Side-chain preferences of a minibinder against a bacterial AsnC/Lrp ligand-binding domain protein

A tyrosine stood out from the target's β-strands, on a surface shared with aliphatic side chains, a methionine, a lysine and a glutamate. The target was a bacterial transcription regulator AsnC/Lrp ligand binding domain-containing protein, and the starting design was a 72-residue minibinder that laid its second and third helices across this surface.

Target sequence: MAKAIILITAHPGKDREVAGKVKNVEGVENVYLAAGRYDVVAEAQAPDDDSMLALTYDRVRIIDGIRETHTMFCLKV

Starting design: SDEAMEEALEEFEEAYEELKAVDPDGDEASFFREFLEILVENDKYSEEEKVEQIRELAEVLRDIAEAYRRRS

The two are predicted to dock like this:
């Protein structure tokens, strides 16, 4: 089981829209608004590292309104 | 160093308590603490890498708490 914290910046005025869309991605458990360097924070779980990479790169990063993402992974090494 | 690690962990605990003060019913603290525990015990990360990530976690918790404060 892989865990990640996805840190997201959104284009101006898109914070809540992005948060709502991110919340609907399979594997995302919780989404928070943040008032700092990042606008949206998501907690994610996936069965393995490959599934987590697919979640972040193929499902989350393609969401319209996202400007930038930074993902903190709990890696099994 | 041991001092940097201790400071980072203290920073996390302070941010954790700050978030709990503004959102006592929220679940974010448990996930972040679980993430922290896995990170700290992972022998593949250098101490410096652990310290950087712990400080980033603390900053994120403070930013979430600030967002809650702005809504109240």
């Amino acid at each position: 089981m892989a865990k990640a914290i996805i840190l997201i910046t959104a284009h101006p005025g898109k914070d809540r829209e992005v948060a709502g869309k991110v919340k609907n991605v399979e594997g995302v458990e919780n989404v928070y608004l943040a008032a700092g360097r990042y606008d949206v924070v998501a907690e994610a779980q996936a069965p393995d590292d490959d599934s987590m990479l697919a979640l972040t790169y193929d499902r989350v990063r393609i969401i319209d309104g996202i400007r930038e993402t930074h993902t903190m992974f709990c890696l099994k090494v | 160093s041991d001092e940097a690690m201790e400071e980072a962990l203290e920073e996390f605990e302070e941010a954790y308590e700050e978030l709990k003060a503004v959102d006592p019913d929220g679940d974010e603290a448990s996930f972040f603490r679980e993430f922290l525990e896995i990170l700290v015990e992972n022998d593949k990360y250098s101490e410096e890498e652990k310290v950087e990530q712990i400080r980033e976690l603390a900053e994120v918790l403070r930013d979430i708490a600030e967002a809650y404060r702005r809504r109240s």

All structures and effects on binding came from computation rather than experiment. Each round mutated the best design so far, the incumbent, and was judged against it. Mutated residues always belonged to the binder.

(1) The first round put glutamate in place of Ile38, a helix 2 residue that lay against target Lys3 and Cys74. Computed binding went up, and the variant became the incumbent. Glu38 kept only the Lys3 contact, while binder Phe31 reached target Gln45. A carboxylate probably suited the neighbouring lysine better than a hydrocarbon did.

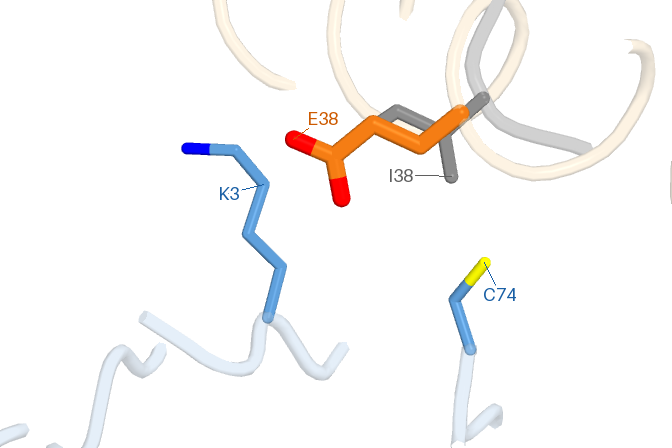
Glutamate (orange) in place of Ile38 (gray), with target Lys3 and Cys74 (blue). The close-ups each come from a single predicted structure, whose polar contacts are dashed; the text goes by what most predictions agree on, which may be fewer bonds.

(2) Glycine was tried in place of Asp63 in helix 3, which touched target Ala35 and Gly36 and shared a backbone hydrogen bond with Ala35. Computed binding was about the same, and the incumbent stayed. The packing disappeared, as did that of binder Arg70 on Ala35, but the hydrogen bond, which needed no side chain, survived.

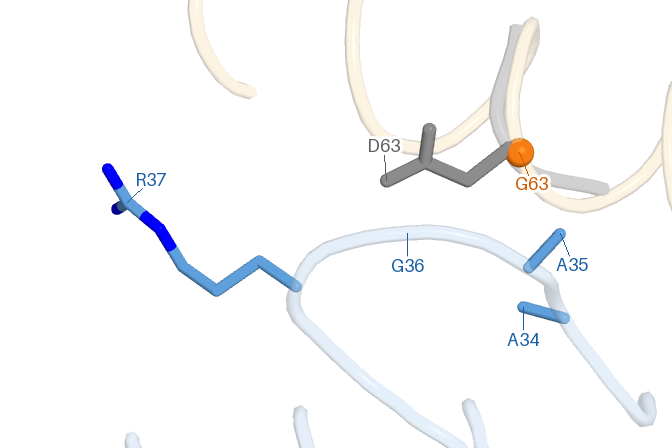
Glycine in place of Asp63, with target Ala34, Ala35, Gly36 and Arg37.

(3) This round combined methionine in place of Phe31, leucine in place of Asn42, phenylalanine in place of Glu56 and tyrosine in place of Arg71. Phe31 had covered target Lys3, Ala4, Ile5, Glu43 and Gln45. Asn42 and Glu56 had hydrogen-bonded to the target's Leu75 backbone and His70, respectively, and Arg71 had grazed its Leu33. Computed binding went down sharply, and the complex could not be modelled reliably. Losing an aromatic ring and polar partners together may have been responsible.

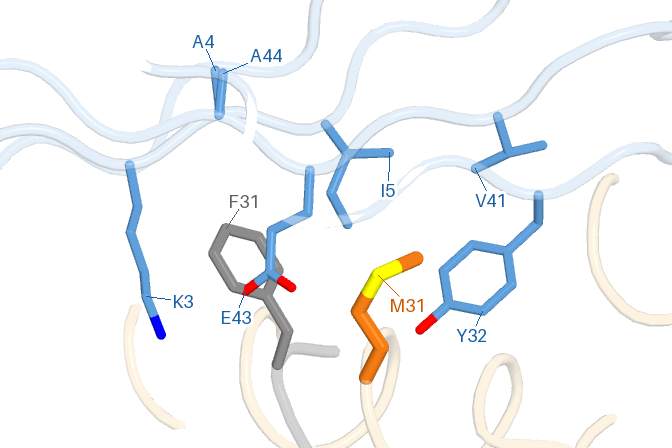
Methionine in place of Phe31, with target residues including Lys3, Ile5 and Glu43.

(4) Asparagine went in place of Asp25, a loop residue without lasting target contact. The modelled interface improved, and the mutation was carried forward. Asn25 also stayed clear of the target. Binder Phe31 and Phe32 gained contacts with target Ala44 and Tyr32, respectively, while other packing, notably on target Met72, was lost. The contacts did not clearly explain the gain.

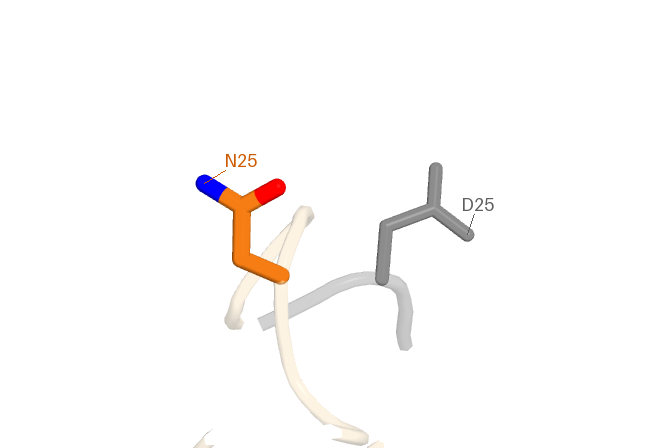
Asparagine in place of Asp25, with the earlier binder laid onto the new pose and no target residue near enough to draw.

(5) Helix 2 received methionine in place of Phe31 and aspartate in place of Phe35, and helix 3 glutamine in place of Asp63 and threonine in place of Ile64. Both rings had covered target Lys3, Ala4 and Ile5, while Asp63 had met target Ala35, and Ile64 target Tyr32 and Val41. The modelled interface deteriorated severely, leaving no trustworthy arrangement. Polar groups on hydrophobic surface were a plausible cause, although no mutation could be singled out.

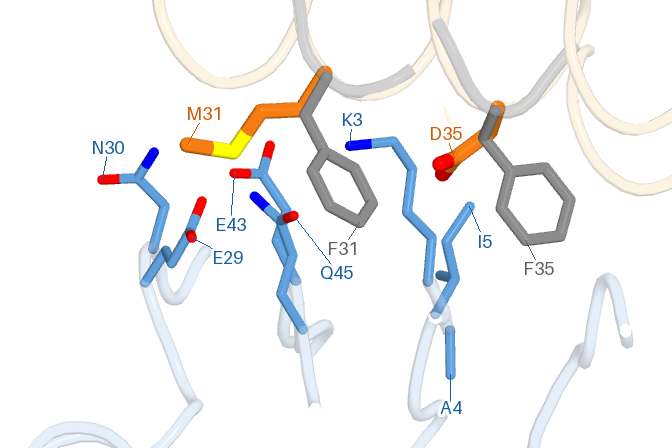
Methionine in place of Phe31 and aspartate in place of Phe35, laid onto the earlier pose, with target residues including Lys3, Ile5 and Glu43.

(6) Leucine alone was put in place of Phe35, whose ring spanned target Lys3, Ala4, Ile5, Met72, Phe73 and Cys74. Computed binding went down steeply, and the binder found no dependable placement. Hydrophobicity was apparently insufficient: bridging these two stretches of the target seemed to require a broad, flat ring.

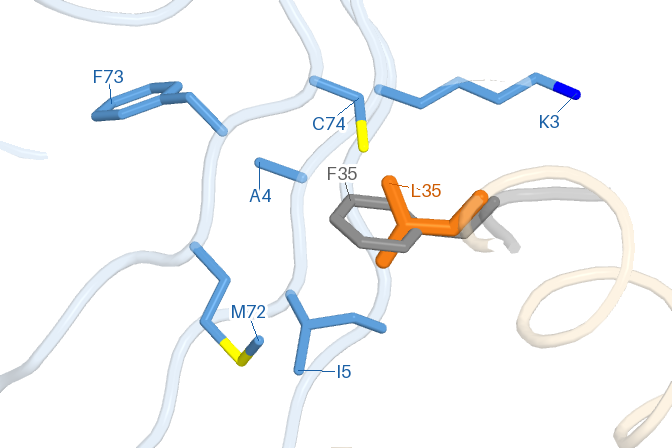
Leucine in place of Phe35, with target Lys3 to Ile5 and Met72 to Cys74.

(7) The variant carried glutamate in place of Asp23, phenylalanine in place of Glu34, leucine in place of Ile64 and phenylalanine in place of Tyr68. Glu34 had formed a salt bridge with target Lys3. Ile64 had rested on target Tyr32 and Val41, and the other two had brushed that tyrosine. The modelled interface deteriorated greatly. Phe34 touched Lys3 without pairing its charge, Leu64 kept both partners, and binder Phe31 lost target Lys3, Ala4 and Ala44. Disturbed packing may have contributed.

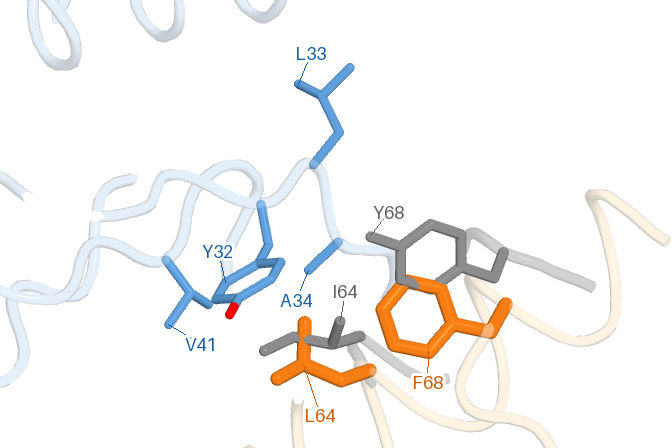
Leucine in place of Ile64 and phenylalanine in place of Tyr68, with target Tyr32, Leu33, Ala34 and Val41.

(8) Tryptophan in place of Phe31 came with tyrosine in place of Asn42, leucine in place of Ile64 and arginine in place of Glu66. Their former target partners included, in order, Glu43, the Leu75 backbone, Val41 and Ala35. Computed binding went far down. Trp31 hydrogen-bonded to target Glu29 but left Ala4, Ala44 and Gln45, and Tyr42 traded its hydrogen bond for packing. Leu64 and Arg66 added contacts at target Ala34 and Ala35. The bulkier rings perhaps fitted poorly.

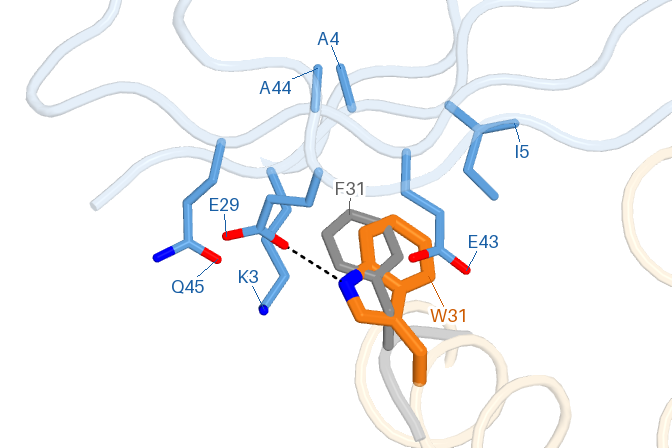
Tryptophan in place of Phe31, with target residues including Lys3, Glu29 and Glu43.

(9) Glycine was introduced in place of Lys44, a loop residue resting on target Val77. Computed binding barely moved, so the incumbent stood. Gly44 only skimmed the valine, suggesting that this peripheral contact mattered little.

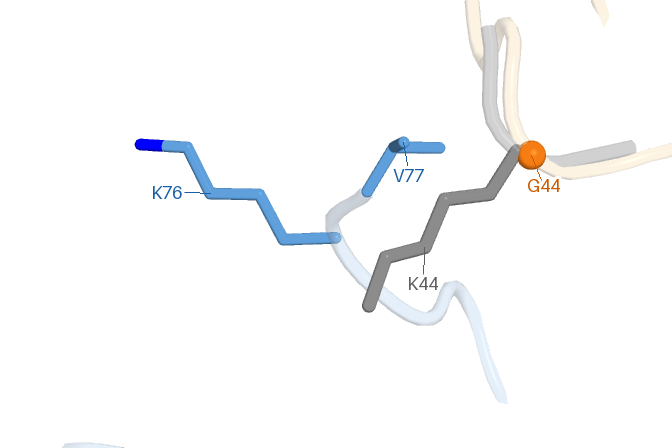
Glycine in place of Lys44, with target Lys76 and Val77.

(10) Helix 2 took methionine in place of Leu39, which scarcely reached target Cys74. The modelled interface was essentially unchanged, and leucine was retained. Met39 made the same marginal contact, so its extra length apparently went unused.

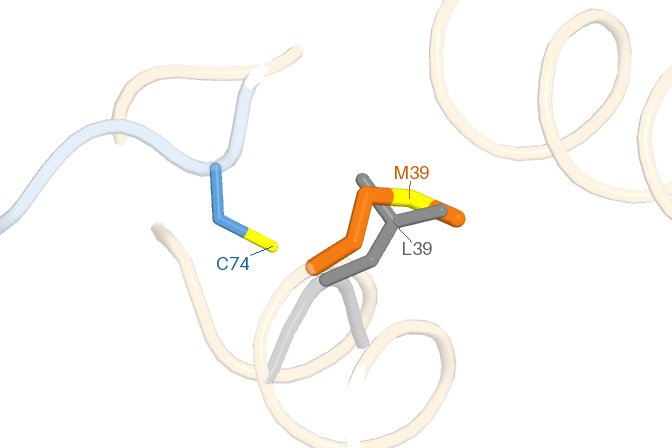
Methionine in place of Leu39, with target Cys74.

(11) The mutations were lysine in place of Glu28, tyrosine in place of Phe31, leucine in place of Phe35 and glutamine in place of Asn42. Glu28 had grazed target Asn30 and Tyr32, both rings had covered target Ile5, and Asn42 had bonded to target Leu75. Computed binding went down heavily. Lys28 leaned on target Tyr32, and Tyr31 hydrogen-bonded to the target's Ala4 and Ala44 backbones. However, Gln42 lost the Leu75 bond and Leu35 missed target Ala4, Met72 and Phe73. Given round 6, the leucine probably contributed.

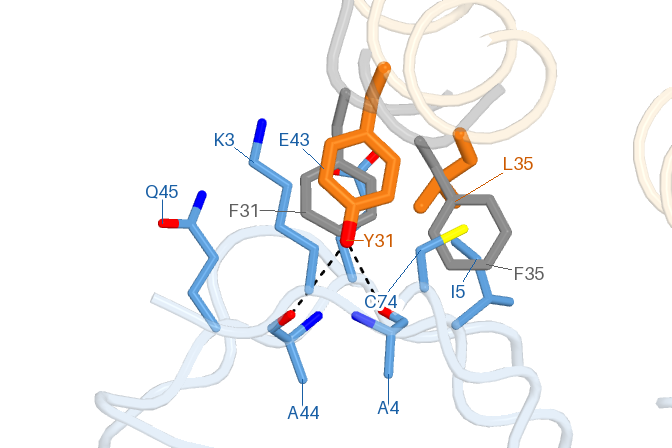
Tyrosine in place of Phe31 and leucine in place of Phe35, with target residues including Ala4, Ile5, Ala44 and Cys74.

(12) Glutamate was tested in place of Arg70, which touched target Ala35 from late in helix 3. Computed binding held roughly level, and the incumbent remained. Glu70 largely withdrew from the alanine, and binder Phe31 lost target Ile5. The charge at position 70 seemed unimportant.

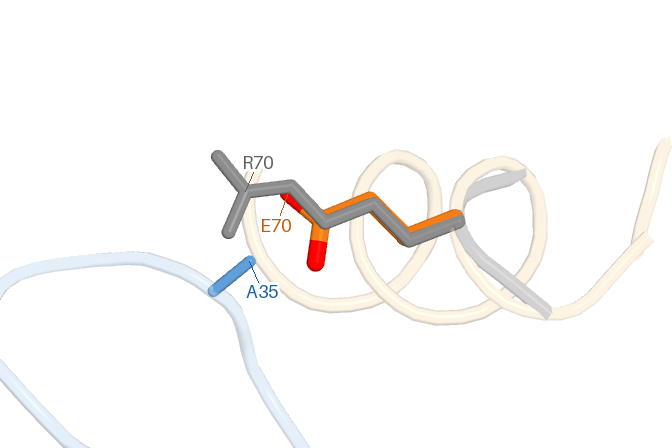
Glutamate in place of Arg70, with target Ala35.

(13) This round put phenylalanine in place of Asp23, methionine in place of Phe35, aspartate in place of Tyr45 and serine in place of Asp63. On the target, Asp23 had brushed Tyr32, Phe35 had bridged Ile5 and Met72, and Tyr45 and Asp63 had bonded to the Phe73 and Ala35 backbones. The modelled interface deteriorated markedly. Phe23 settled on target Tyr32 and Ser63 kept the backbone bond, but Asp45 disengaged. Met35 missed the same target residues as leucine had, again suggesting a need for the ring.

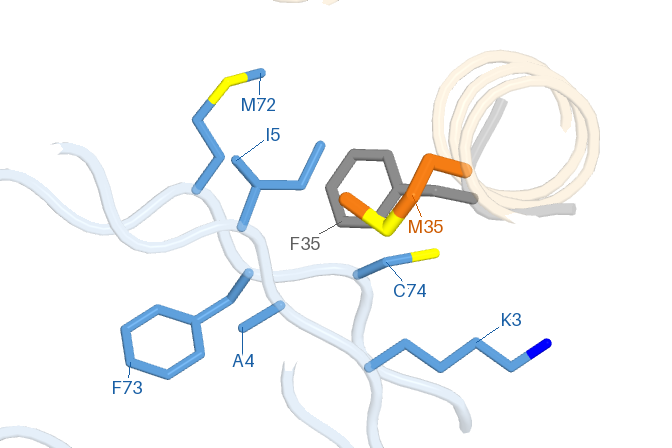
Methionine in place of Phe35, with target Lys3 to Ile5 and Met72 to Cys74.

(14) Helix 3 received isoleucine in place of Leu57, valine in place of Ile64, phenylalanine in place of Glu66 and leucine in place of Arg71. On the target, Leu57 had grazed Ile5 and Met72, Ile64 had met Tyr32 and Val41, Glu66 had touched Ala35, and Arg71 had lain near Arg16. Computed binding went down substantially. The first three positions kept or firmed their contacts, but binder Phe31 lost target Ile5, Ala44 and Gln45. Reshaping one helix may have unseated the other.

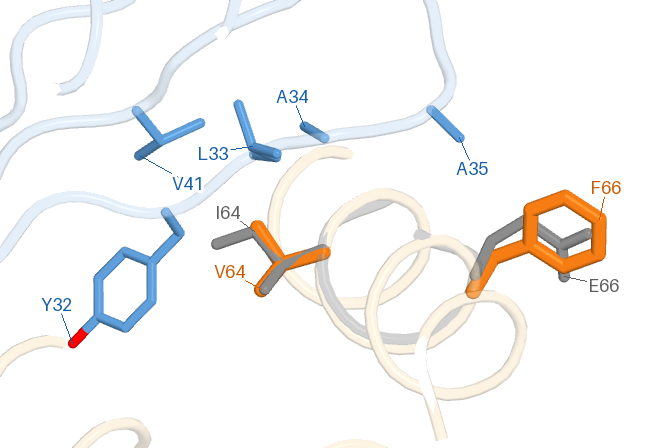
Valine in place of Ile64 and phenylalanine in place of Glu66, with target Tyr32 to Ala35 and Val41.

(15) Glutamine went in place of Glu34, a helix 2 salt-bridge partner of target Lys3. Computed binding changed little, and the mutation was not kept. Gln34 still lay against the lysine. The charge appeared dispensable, possibly because binder Glu38 was also nearby.

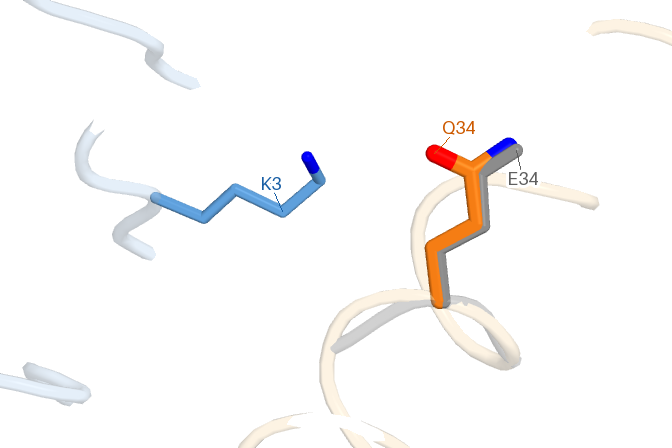
Glutamine in place of Glu34, with target Lys3.

(16) Phenylalanine was put in place of Tyr45, a loop residue hydrogen-bonded to the backbone of target Phe73. The modelled interface scarcely changed in quality, leaving the incumbent standing. Phe45 lay on target Cys74, Leu75 and Lys76, and binder Asn42 moved its bond to the Cys74 backbone. These adjustments may have offset the missing hydroxyl.

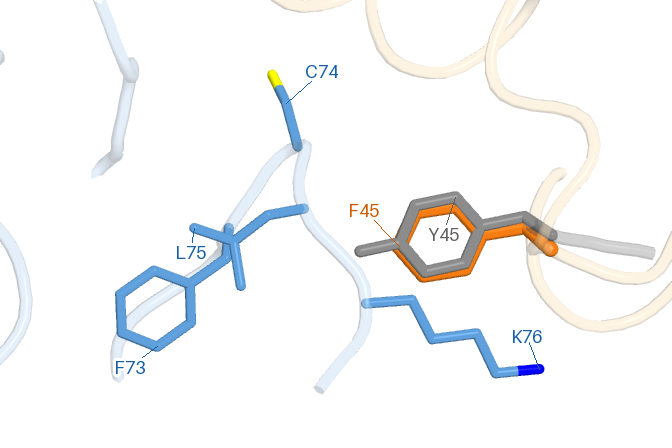
Phenylalanine in place of Tyr45, with target Phe73 to Lys76.

(17) The variant combined proline in place of Gly26, aspartate in place of Ser30, asparagine in place of Gln53 and alanine in place of Arg71. The first two, early in helix 2, had no stable target contact. Gln53 had skimmed target Met72 and Phe73, and Arg71 had approached the like-charged target Arg16. Computed binding went up, and all four were adopted. Asn53 rested on target Met72, and binder Leu57 gained target Ile5 as Phe31 lost it. Relieved repulsion, closer packing or a steadier helix start could each have helped.

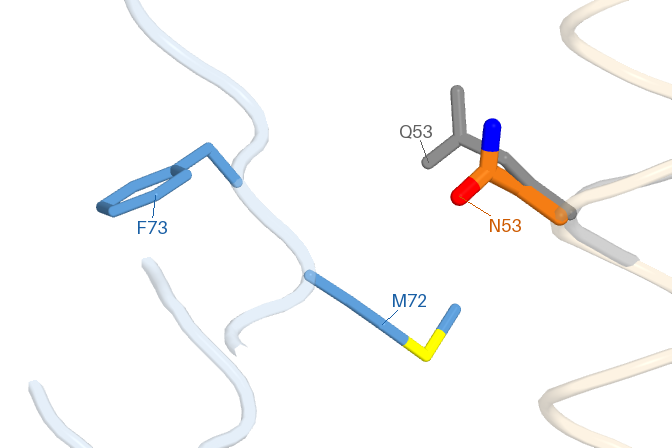
Asparagine in place of Gln53, with target Met72 and Phe73.

(18) Tyrosine was tried in place of the binder's Phe32, which sat in helix 2 against target Ile5, Tyr32, Val41 and Glu43. The modelled interface deteriorated sharply. The new tyrosine hydrogen-bonded to Glu43 but left Val41, and binder Phe31 lost target Ala4 and Ala44. Accommodating the hydroxyl probably cost more in packing than its bond repaid.

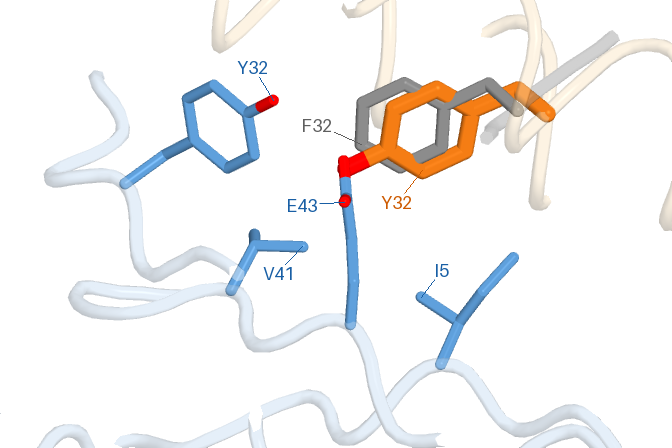
Tyrosine in place of binder Phe32, with target Ile5, Tyr32, Val41 and Glu43.

The best design was the incumbent from round 17, with predicted binding far better than that of the start. It carried Asn25, Pro26, Asp30, Glu38, Asn53 and Ala71.

Final design: SDEAMEEALEEFEEAYEELKAVDPNPDEADFFREFLEELVENDKYSEEEKVENIRELAEVLRDIAEAYRRAS

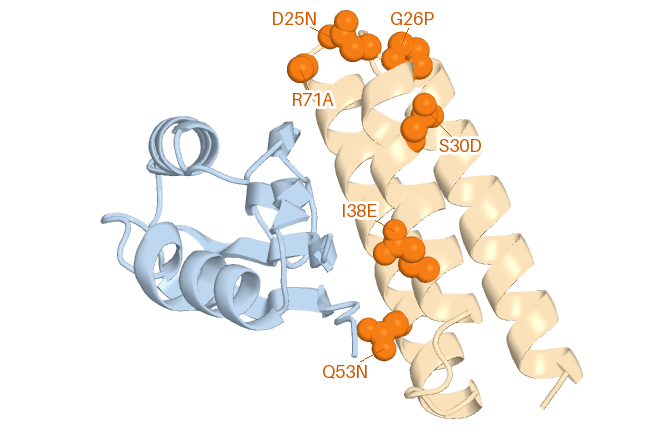
The final complex, with the target pale blue, the binder pale orange and side chains differing from the start as orange spheres.

Overall, the predictions favored phenylalanines at binder positions 31, 32 and 35, covering the target strands around Lys3, Ile5, Glu43 and Met72. Single mutations argued against leucine at 35 and an added hydroxyl at 32. Support for Phe31, and for Ile64 against target Tyr32 and Val41, was less direct: every replacement fared badly, but always alongside other mutations. Binder Val60, never varied, added aliphatic packing on target Leu7 and Val41.

Around this core, the predictions favored glutamate at 38 beside target Lys3, asparagine at 25 and, only as part of a group, a neutral residue at 71. The best model retained hydrogen bonds from binder Asn42, Glu56 and the backbone at 63 to target Leu75, His70 and Ala35, respectively. Binder positions 34, 39, 44, 45, 63 and 70 each tolerated a single change. Above all, the predictions weighed against trading the fit of the phenylalanines for extra hydrogen bonds or peripheral contacts.